# Side-chain swaps in a minibinder against an archaeal Lrp/AsnC regulator

The starting design was an 83-residue minibinder that sat with a strand and a helix against its target, an Lrp/AsnC family transcriptional regulator from a Nitrososphaerota archaeon.

Target sequence: MFTRSGERPGRRAGERAGEEQLIRQLPLRLRLLSACVLIRSERGKFETVTERLMQLPQVKKAFAVLGRFDIVADVEARDSLELGRTILKINRLAGVVFTETLPQVEGG

Starting binder: DEKKKLSRMVLRKKGKDGKRIRYTLDLYEYEEDGETYREYELIERDEDDGDEEVVAEAPALADSEAAEEKAEEAIALAMSLAQ

Predicted starting complex, target first:
Amino acid sequence: MFTRSGERPGRRAGERAGEEQLIRQLPLRLRLLSACVLIRSERGKFETVTERLMQLPQVKKAFAVLGRFDIVADVEARDSLELGRTILKINRLAGVVFTETLPQVEGG
Amino acid sequence: DEKKKLSRMVLRKKGKDGKRIRYTLDLYEYEEDGETYREYELIERDEDDGDEEVVAEAPALADSEAAEEKAEEAIALAMSLAQ
Repeated sequence: MFTRSGERPGRRAGERAGEEQLIRQLPLRLRLLSACVLIRSERGKFETVTERLMQLPQVKKAFAVLGRFDIVADVEARDSLELGRTILKINRLAGVVFTETLPQVEGG
Repeated sequence: DEKKKLSRMVLRKKGKDGKRIRYTLDLYEYEEDGETYREYELIERDEDDGDEEVVAEAPALADSEAAEEKAEEAIALAMSLAQ
């Protein structure tokens, strides 16, 4: 009995090396973009906004600051498109008046 | 009605001749005839001599889904320019 296309499990024995490289590549493919998002909130809404920020998967930390802004959020995203969507989600949270984003770019 | 600035992204880059360049992407919103419009403006500034110019902008879009997509594209463009 021969495996005709027995999905050739052994056909790619050297492909375990390829699969191993893909596995190692997966952590490298997850190089995340980081950004600092400075948030101005409506008066009295700081705690509500902070709670909602922490519900977003891309927001890793959020904490109060003094100055022009009320909250700083540390954001991580897989790519520029996800970063953009995350920033726009933050801007649409109830209580958020304005955001300023400082992405960390390679080479800077 | 006056435009309201909703969001700003600031990026800095050192050009290959050593010039310091700042990109600022501003997202604006305003209302007209009961509809909400959004637009963006991407400004490049040479931080050494203060020259600046608008290098990208989009017309106002009333469709909120299309406007969000354009804003996402503008953010990605700004990130690409700063690399």

The binder's first strand, from Lys5 to Leu11, ran along the target strand spanning Val97 to Pro103 and paired with it through backbone hydrogen bonds. The binder's helix laid Glu68, Ala71, Glu72, Ile75 and Met79 against the target's helical surface from Ser80 to Arg92.

All structures and binding effects here were computed and would need experiments to confirm them. Every swap was made in the binder, and each mutant was compared with its parent, the best design up to that point.

## Arg8 to Tyr, Arg12 to Gln

With tyrosine in place of Arg8 and glutamine in place of Arg12, the complex was predicted to form far less readily. No reliable binding geometry emerged. Arg8 had rested on target Phe98 and Glu100, whereas Arg12 only grazed target Val105. The loss of a flexible, positive side chain beside Glu100 was therefore the likelier cause, although the swaps were not separated.

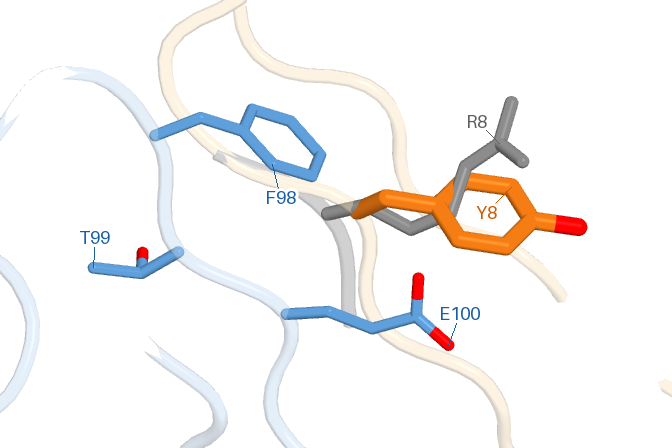
Tyrosine in place of Arg8, overlaid on the parent's pose near target Phe98, Thr99 and Glu100, with the old side chain gray, the new one orange and target residues blue. Only one of the repeated predictions is pictured each time, with dashes for its possible hydrogen bonds; some don't hold up in repeat predictions, and the text doesn't count them.

## Leu6 to Gln, Met9 to Pro

Glutamine in place of Leu6 and proline in place of Met9 were predicted to be highly detrimental to binding. The mutant could not be placed with confidence. Leu6 had paired with the backbone of target Thr99, and Met9 had covered target Thr101 and Pro103. Proline lacks an amide hydrogen and fits poorly within a sheet, so it may have distorted the binding strand.

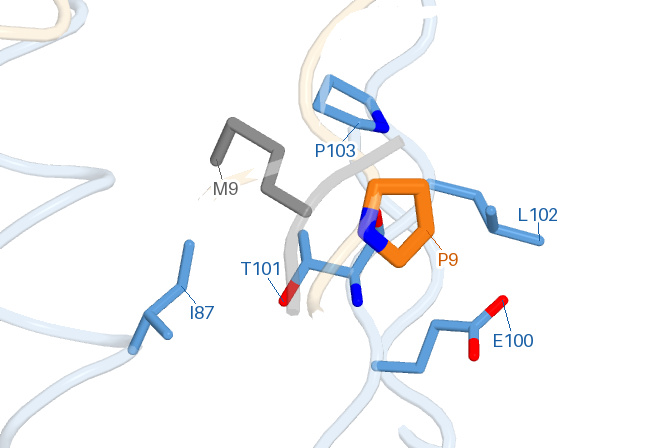
Proline in place of Met9, overlaid on the parent's pose near target Ile87 and Glu100 to Pro103.

## Glu65 to Asp, Ala76 to Ile

With aspartate in place of Glu65 and isoleucine in place of Ala76, the modelled complex seemed more tightly bound. Ala76 had scarcely reached target Ser80, but isoleucine packed against both Ser80 and Leu81, and binder Ala82 also settled onto target Val105. Position 65 made no lasting contact, so the added nonpolar packing was the more plausible explanation. This mutant became the parent.

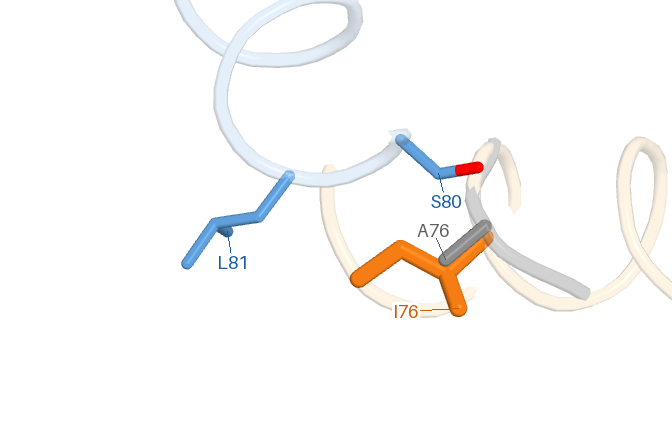
Isoleucine in place of Ala76, with target Ser80 and Leu81.

## Leu6 to Val, Arg8 to Tyr, Leu11 to Arg, Glu72 to Tyr

The next mutant had valine in place of Leu6, tyrosine in place of both Arg8 and Glu72, and arginine in place of Leu11. Its predicted affinity was greatly lowered, and no dependable pose was found. Besides again removing Arg8, it put a charge where Leu11 had packed on target Pro103 and removed the acid that paired with target Arg85. Any of these could have contributed.

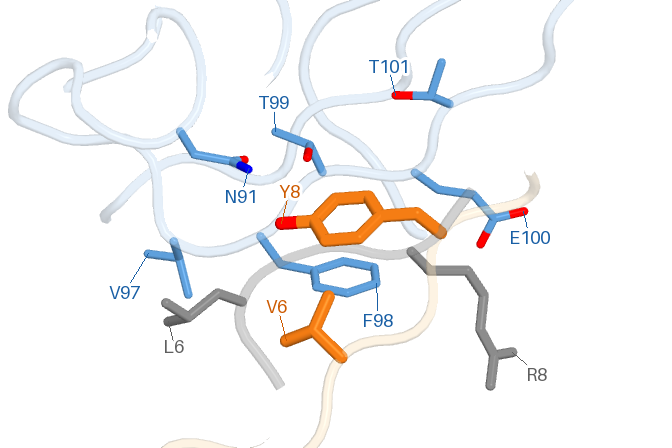
Tyrosine in place of Arg8 and valine in place of Leu6, overlaid on the parent's pose near target Asn91 and Val97 to Thr101.

## Met9 to Asn, Glu68 to Gln

Asparagine in place of Met9 and glutamine in place of Glu68 made the computed interaction much weaker. Asn9 hydrogen-bonded to target Thr99 and Thr101 but left Pro103, and neutral Gln68 lost the salt bridge to target Arg92. The binder shifted, with Arg8 now pairing with target Val97 and Leu6 releasing target Thr99. The new polar contacts apparently did not compensate.

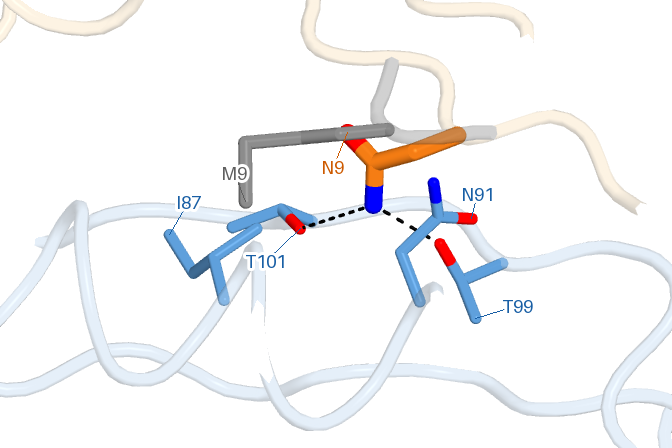
Asparagine in place of Met9, with the parent overlaid on the new pose, near target Ile87, Asn91, Thr99 and Thr101.

## Arg8 to Lys, Leu27 to Lys

With lysine in place of both Arg8 and Leu27, the complex was predicted to form much less readily. The pose changed: the backbone at position 8 paired with target Val97 and Thr99 instead of Thr99 and Thr101, and its side chain left Glu100. Lys27 lay near the like-charged target Arg92. Retaining a positive charge at position 8 did not preserve the strand register in this combination.

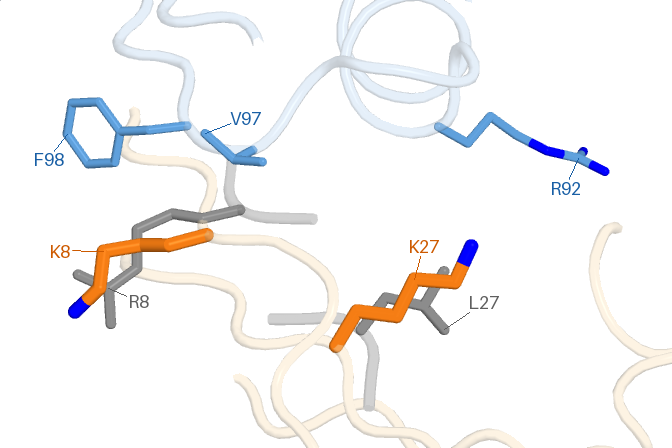
Lysine in place of Arg8 and Leu27, with the parent overlaid on the new pose, near target Arg92, Val97 and Phe98.

## Leu6 to Lys; Met9, Ile75 and Met79 to Phe

Lysine in place of Leu6, with phenylalanine in place of Met9, Ile75 and Met79, was expected to be detrimental to binding. The rings reached additional target residues, including Leu33 and Ile87. However, position 79 left target Pro103, binder Ser7 lost its hydrogen bond to target Asn91, and binder Ile76 left target Ser80. The clustered aromatics may have crowded the interface.

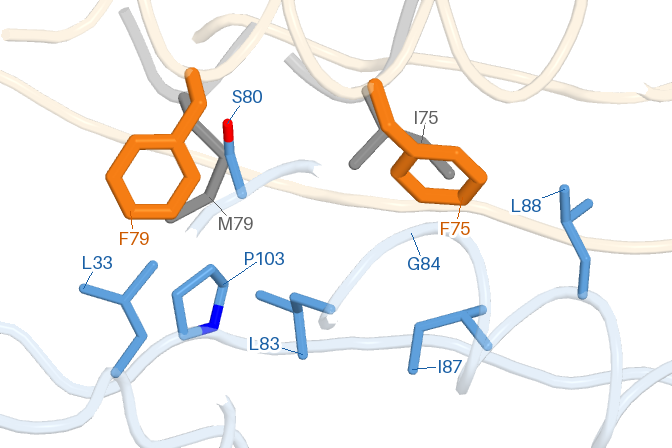
Phenylalanine in place of Met79 and Ile75, with target Leu33, Ser80, Leu83, Gly84, Ile87, Leu88 and Pro103.

## Lys5 to Phe, Glu72 to Leu, Ile76 to Met, Ala82 to Pro

With phenylalanine in place of Lys5, leucine in place of Glu72, methionine in place of Ile76 and proline in place of Ala82, the modelled complex seemed far more loosely bound. Phe5 and Met76 kept their predecessors' contacts. Leu72 packed more broadly but could not form the salt bridge to target Arg85, while Pro82 left target Val105 and may have disturbed the helix end. Binder Arg8 also slipped off target Phe98.

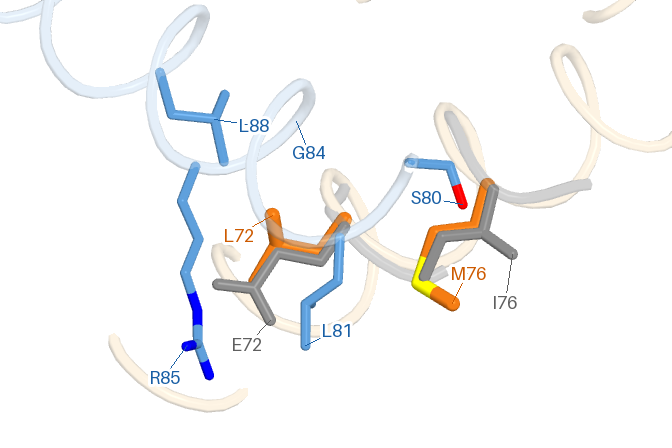
Leucine in place of Glu72 and methionine in place of Ile76, with target Ser80, Leu81, Gly84, Arg85 and Leu88.

## Leu27 to Phe, Ala56 to Ser

Phenylalanine was put in place of Leu27 and serine in place of Ala56. The predicted affinity was raised, although neither new residue touched the target consistently. Binder Ile75 gained packing on target Leu88, while binder Ala82 drew back from target Val105. An indirect adjustment of the helix was possible, but the contacts did not establish a cause. Both swaps were carried forward.

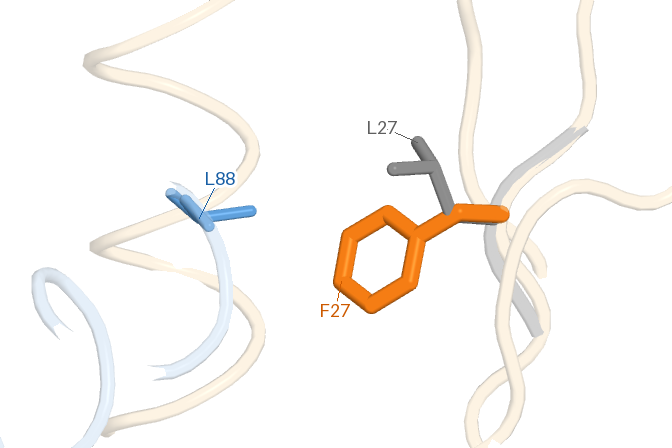
Phenylalanine in place of Leu27, with target Leu88.

## Leu6 to Ser, Ser7 to Ala, Arg8 to Thr, Met9 to Phe

Serine in place of Leu6, alanine in place of Ser7, threonine in place of Arg8 and phenylalanine in place of Met9 made the predicted interaction far weaker. Thr8 kept the backbone pairing, and Phe9 added packing on target Ile87. Position 6, however, lost its backbone bond to target Thr99, and Ala7 had no hydroxyl for target Asn91 and Thr99. That end of the strand appeared to have loosened.

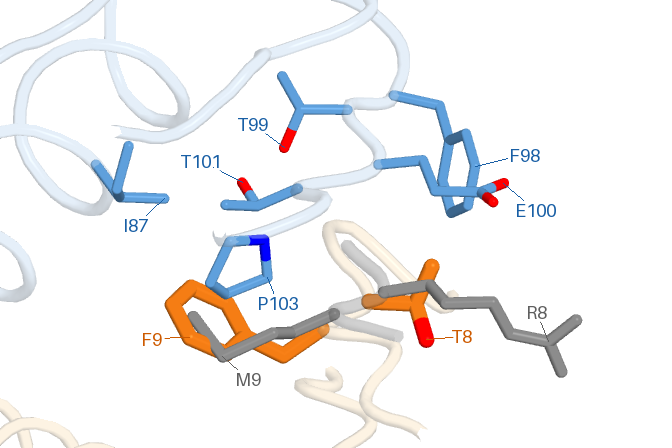
Threonine in place of Arg8 and phenylalanine in place of Met9, with target Ile87, Phe98 to Thr101 and Pro103.

## Leu6 to Val, Arg8 to Met, Glu72 to Asp, Ala82 to Leu

With valine in place of Leu6, methionine in place of Arg8, aspartate in place of Glu72 and leucine in place of Ala82, the complex was computed to form far less readily. The strand pairing and the salt bridge to target Arg85 survived, and Leu82 reached target Val105. Yet binder Ser7 lost target Asn91, and binder Ala71 and Ile75 left target Leu88. Met8 packed like arginine but offered no charge to target Glu100, which may also have mattered.

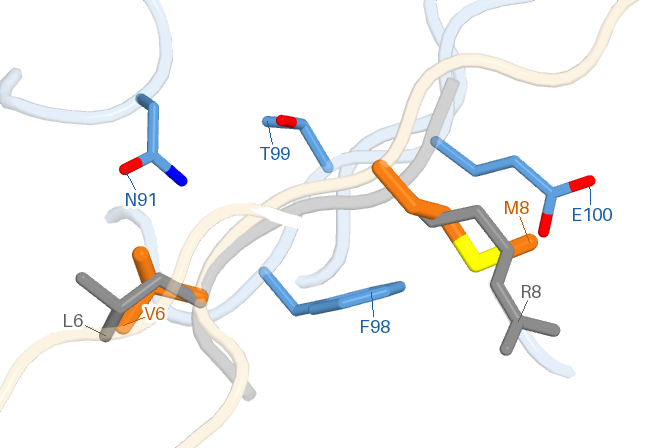
Methionine in place of Arg8 and valine in place of Leu6, with target Asn91, Phe98, Thr99 and Glu100.

## Leu6 to Ile, Glu68 to Arg

Isoleucine in place of Leu6 and arginine in place of Glu68 were predicted to be roughly neutral for binding, and the parent was retained. Ile6 preserved the backbone bond to target Thr99. Arg68 gave up the salt bridge to target Arg92 and only brushed Leu88, suggesting that this charge pair was dispensable here.

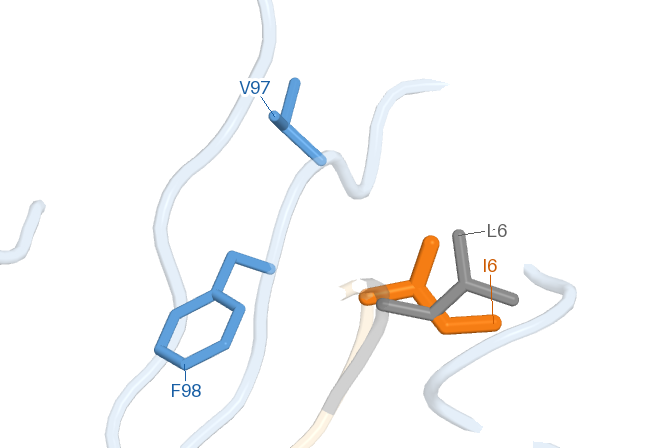
Isoleucine in place of Leu6, with target Val97 and Phe98.

## Arg12 to Val, Met79 to Thr

With valine in place of Arg12 and threonine in place of Met79, the modelled complex seemed more loosely bound. Position 12 had little contact to lose. Thr79 hydrogen-bonded to target Ser80 but no longer packed on Leu83 and Pro103, and binder Val10 left target Glu100. A short polar side chain probably underfilled the patch that methionine had covered.

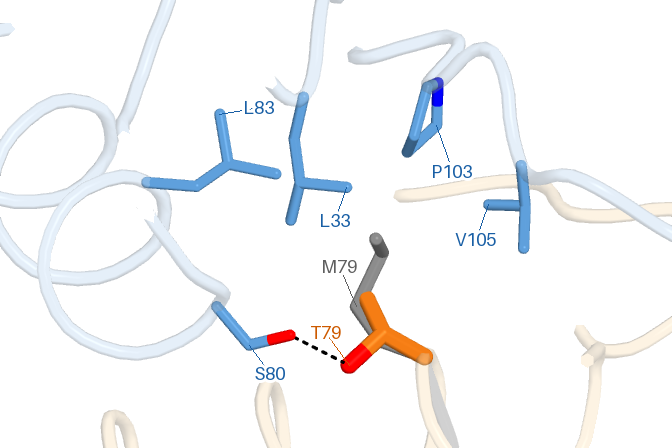
Threonine in place of Met79, with target Leu33, Ser80, Leu83, Pro103 and Val105.

## Met9 to Phe, Glu72 to Asp

This mutant had phenylalanine in place of Met9 and aspartate in place of Glu72. Its predicted affinity was neither appreciably raised nor lowered, so the parent stayed. Phe9 traded target Pro103 for Ile87, and Asp72 kept the salt bridge to target Arg85. Binder Leu6 gained a backbone hydrogen bond to target Asn91, while the helix lost contacts with target Leu88 and Arg92. Gains and losses may have balanced.

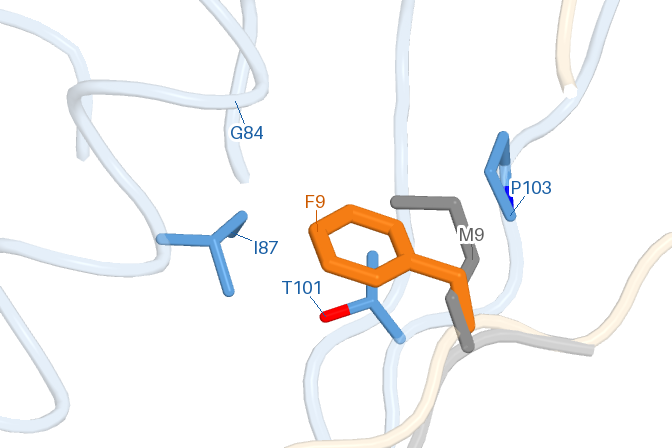
Phenylalanine in place of Met9, with target Gly84, Ile87, Thr101 and Pro103.

## Ser7 to Ala, Met9 to Phe

Alanine in place of Ser7 and phenylalanine in place of Met9 made the computed interaction weaker. Phe9 made the same contacts as in the preceding mutant, where it had been tolerated. Suspicion therefore fell on Ala7, which could not reproduce serine's hydrogen bonds to target Asn91 and Thr99.

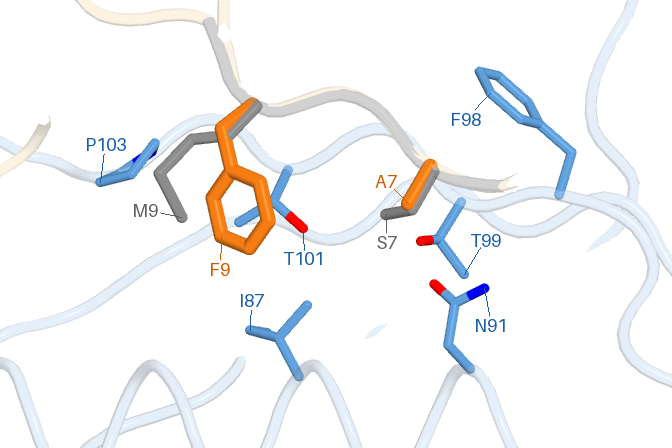
Phenylalanine in place of Met9 and alanine in place of Ser7, with target Ile87, Asn91, Phe98, Thr99, Thr101 and Pro103.

## Leu6 to Val, Asp49 to Thr, Pro59 to Ala, Met79 to Leu

With valine in place of Leu6, threonine in place of Asp49, alanine in place of Pro59 and leucine in place of Met79, the complex was predicted to form more readily. Val6 kept the backbone bond to target Thr99, Leu79 still covered target Ser80, Leu83 and Pro103, and positions 49 and 59 stayed clear of the target. The pose shifted and binder Val10 left target Glu100, so no added contact explained the gain. Valine's preference for strands, or the removal of a strand proline, might have steadied the fold. The mutant became the parent.

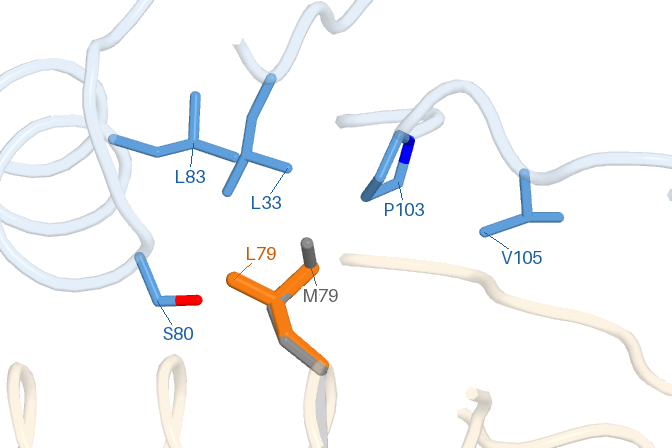
Leucine in place of Met79, with target Leu33, Ser80, Leu83, Pro103 and Val105.

## Glu72 to Gln, Ile75 to Val

Glutamine in place of Glu72 and valine in place of Ile75 were predicted to be detrimental to binding. Gln72 still lay against target Arg85 but formed no salt bridge, and the shorter Val75 touched target Gly84 without reaching Leu88. The binder moved, and its Ser7 lost the hydrogen bond to target Asn91. Reduced charge pairing and reduced packing were both plausible causes.

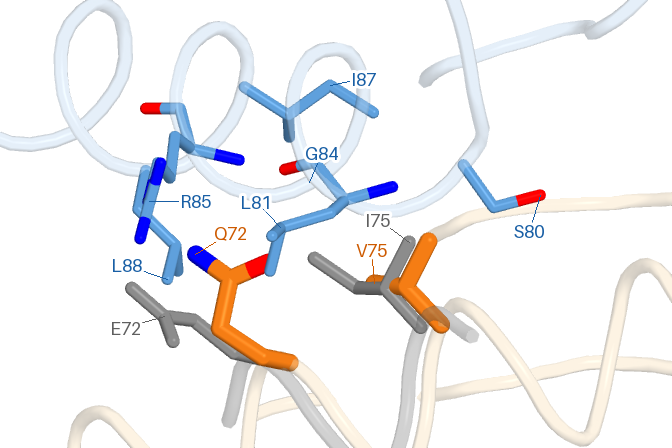
Glutamine in place of Glu72 and valine in place of Ile75, with target Ser80, Leu81, Gly84, Arg85, Ile87 and Leu88.

## Val6 to Ala, Glu68 to Met

With alanine in place of Val6 and methionine in place of Glu68, the modelled complex seemed less tightly bound. The pose shifted, Ala6 lost the backbone bond to target Thr99, and Met68 formed no salt bridge to target Arg92. Because that bridge had been given up earlier with little net effect, alanine's weaker preference for strands was the likelier problem.

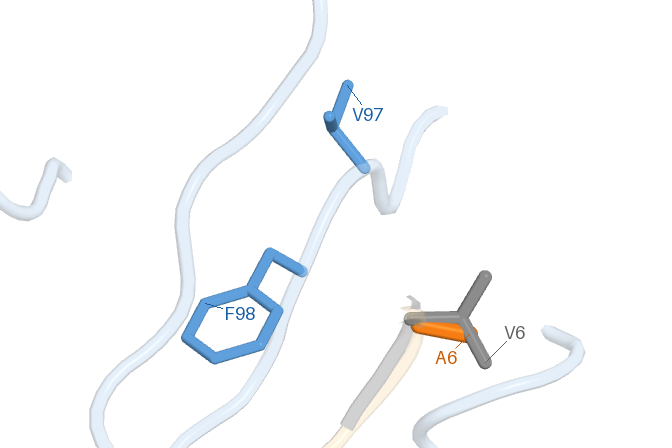
Alanine in place of Val6, with target Val97 and Phe98.

## Arg8 to Leu, Leu11 to Phe, Arg12 to Lys, Leu79 to Pro

Leucine was put in place of Arg8, phenylalanine in place of Leu11, lysine in place of Arg12 and proline in place of Leu79. The predicted affinity was sharply lowered. Leu8 and Phe11 kept the earlier contacts, but Pro79 abandoned target Leu83 and Pro103 and probably disrupted the helix. In the shifted pose, binder Ser7, Met9 and Ala71 lost target Asn91, Pro103 and Leu88, respectively.

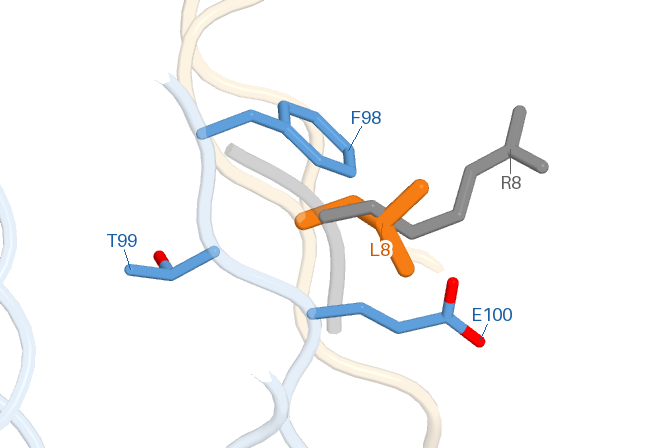
Leucine in place of Arg8, with target Phe98, Thr99 and Glu100.

## The final design and what the target favored

The best design combined Val6, Phe27, Thr49, Ser56, Ala59, Asp65, Ile76 and Leu79. It was predicted to bind far better than the starting design, with a confidently modelled interface.

Final binder: DEKKKVSRMVLRKKGKDGKRIRYTLDFYEYEEDGETYREYELIERDEDTGDEEVVSEAAALADSDAAEEKAEEAIILALSLAQ

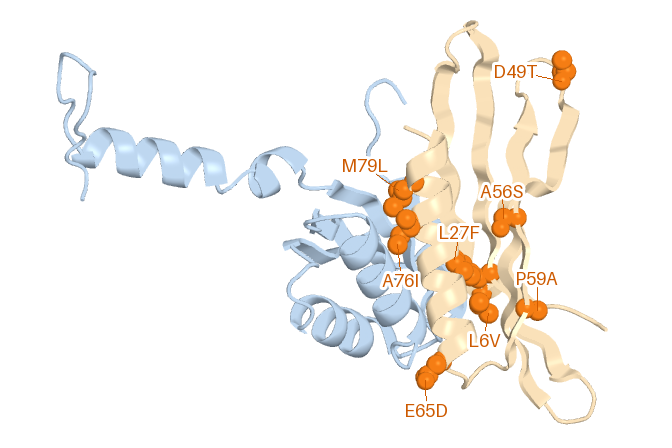
The whole final complex, with the target pale blue, the binder pale orange and side chains that differ from the start shown as orange spheres.

Since swaps always came in groups, the preferences at individual positions remained inferences. On the binder's strand, the predictions favored backbone pairing with target Thr99 and Thr101, supported by valine, isoleucine or leucine at position 6 and a serine at 7 bonding to target Asn91 and Thr99. They favored arginine at 8, over target Phe98 and Glu100, as every mutant lacking it fared far worse. Nonpolar side chains suited positions 9 and 11, near target Pro103.

On the binder's helix, they favored an acid at 72 facing target Arg85, alanine at 71 and isoleucine at 75 against target Leu88, and isoleucine at 76 against target Ser80 and Leu81. Leucine or methionine suited position 79, over target Leu83 and Pro103, while the acid at 68 appeared optional. The predictions argued against proline in either binding element, alanine or serine at 6, short polar residues at 9 or 79, and several aromatic rings crowded together.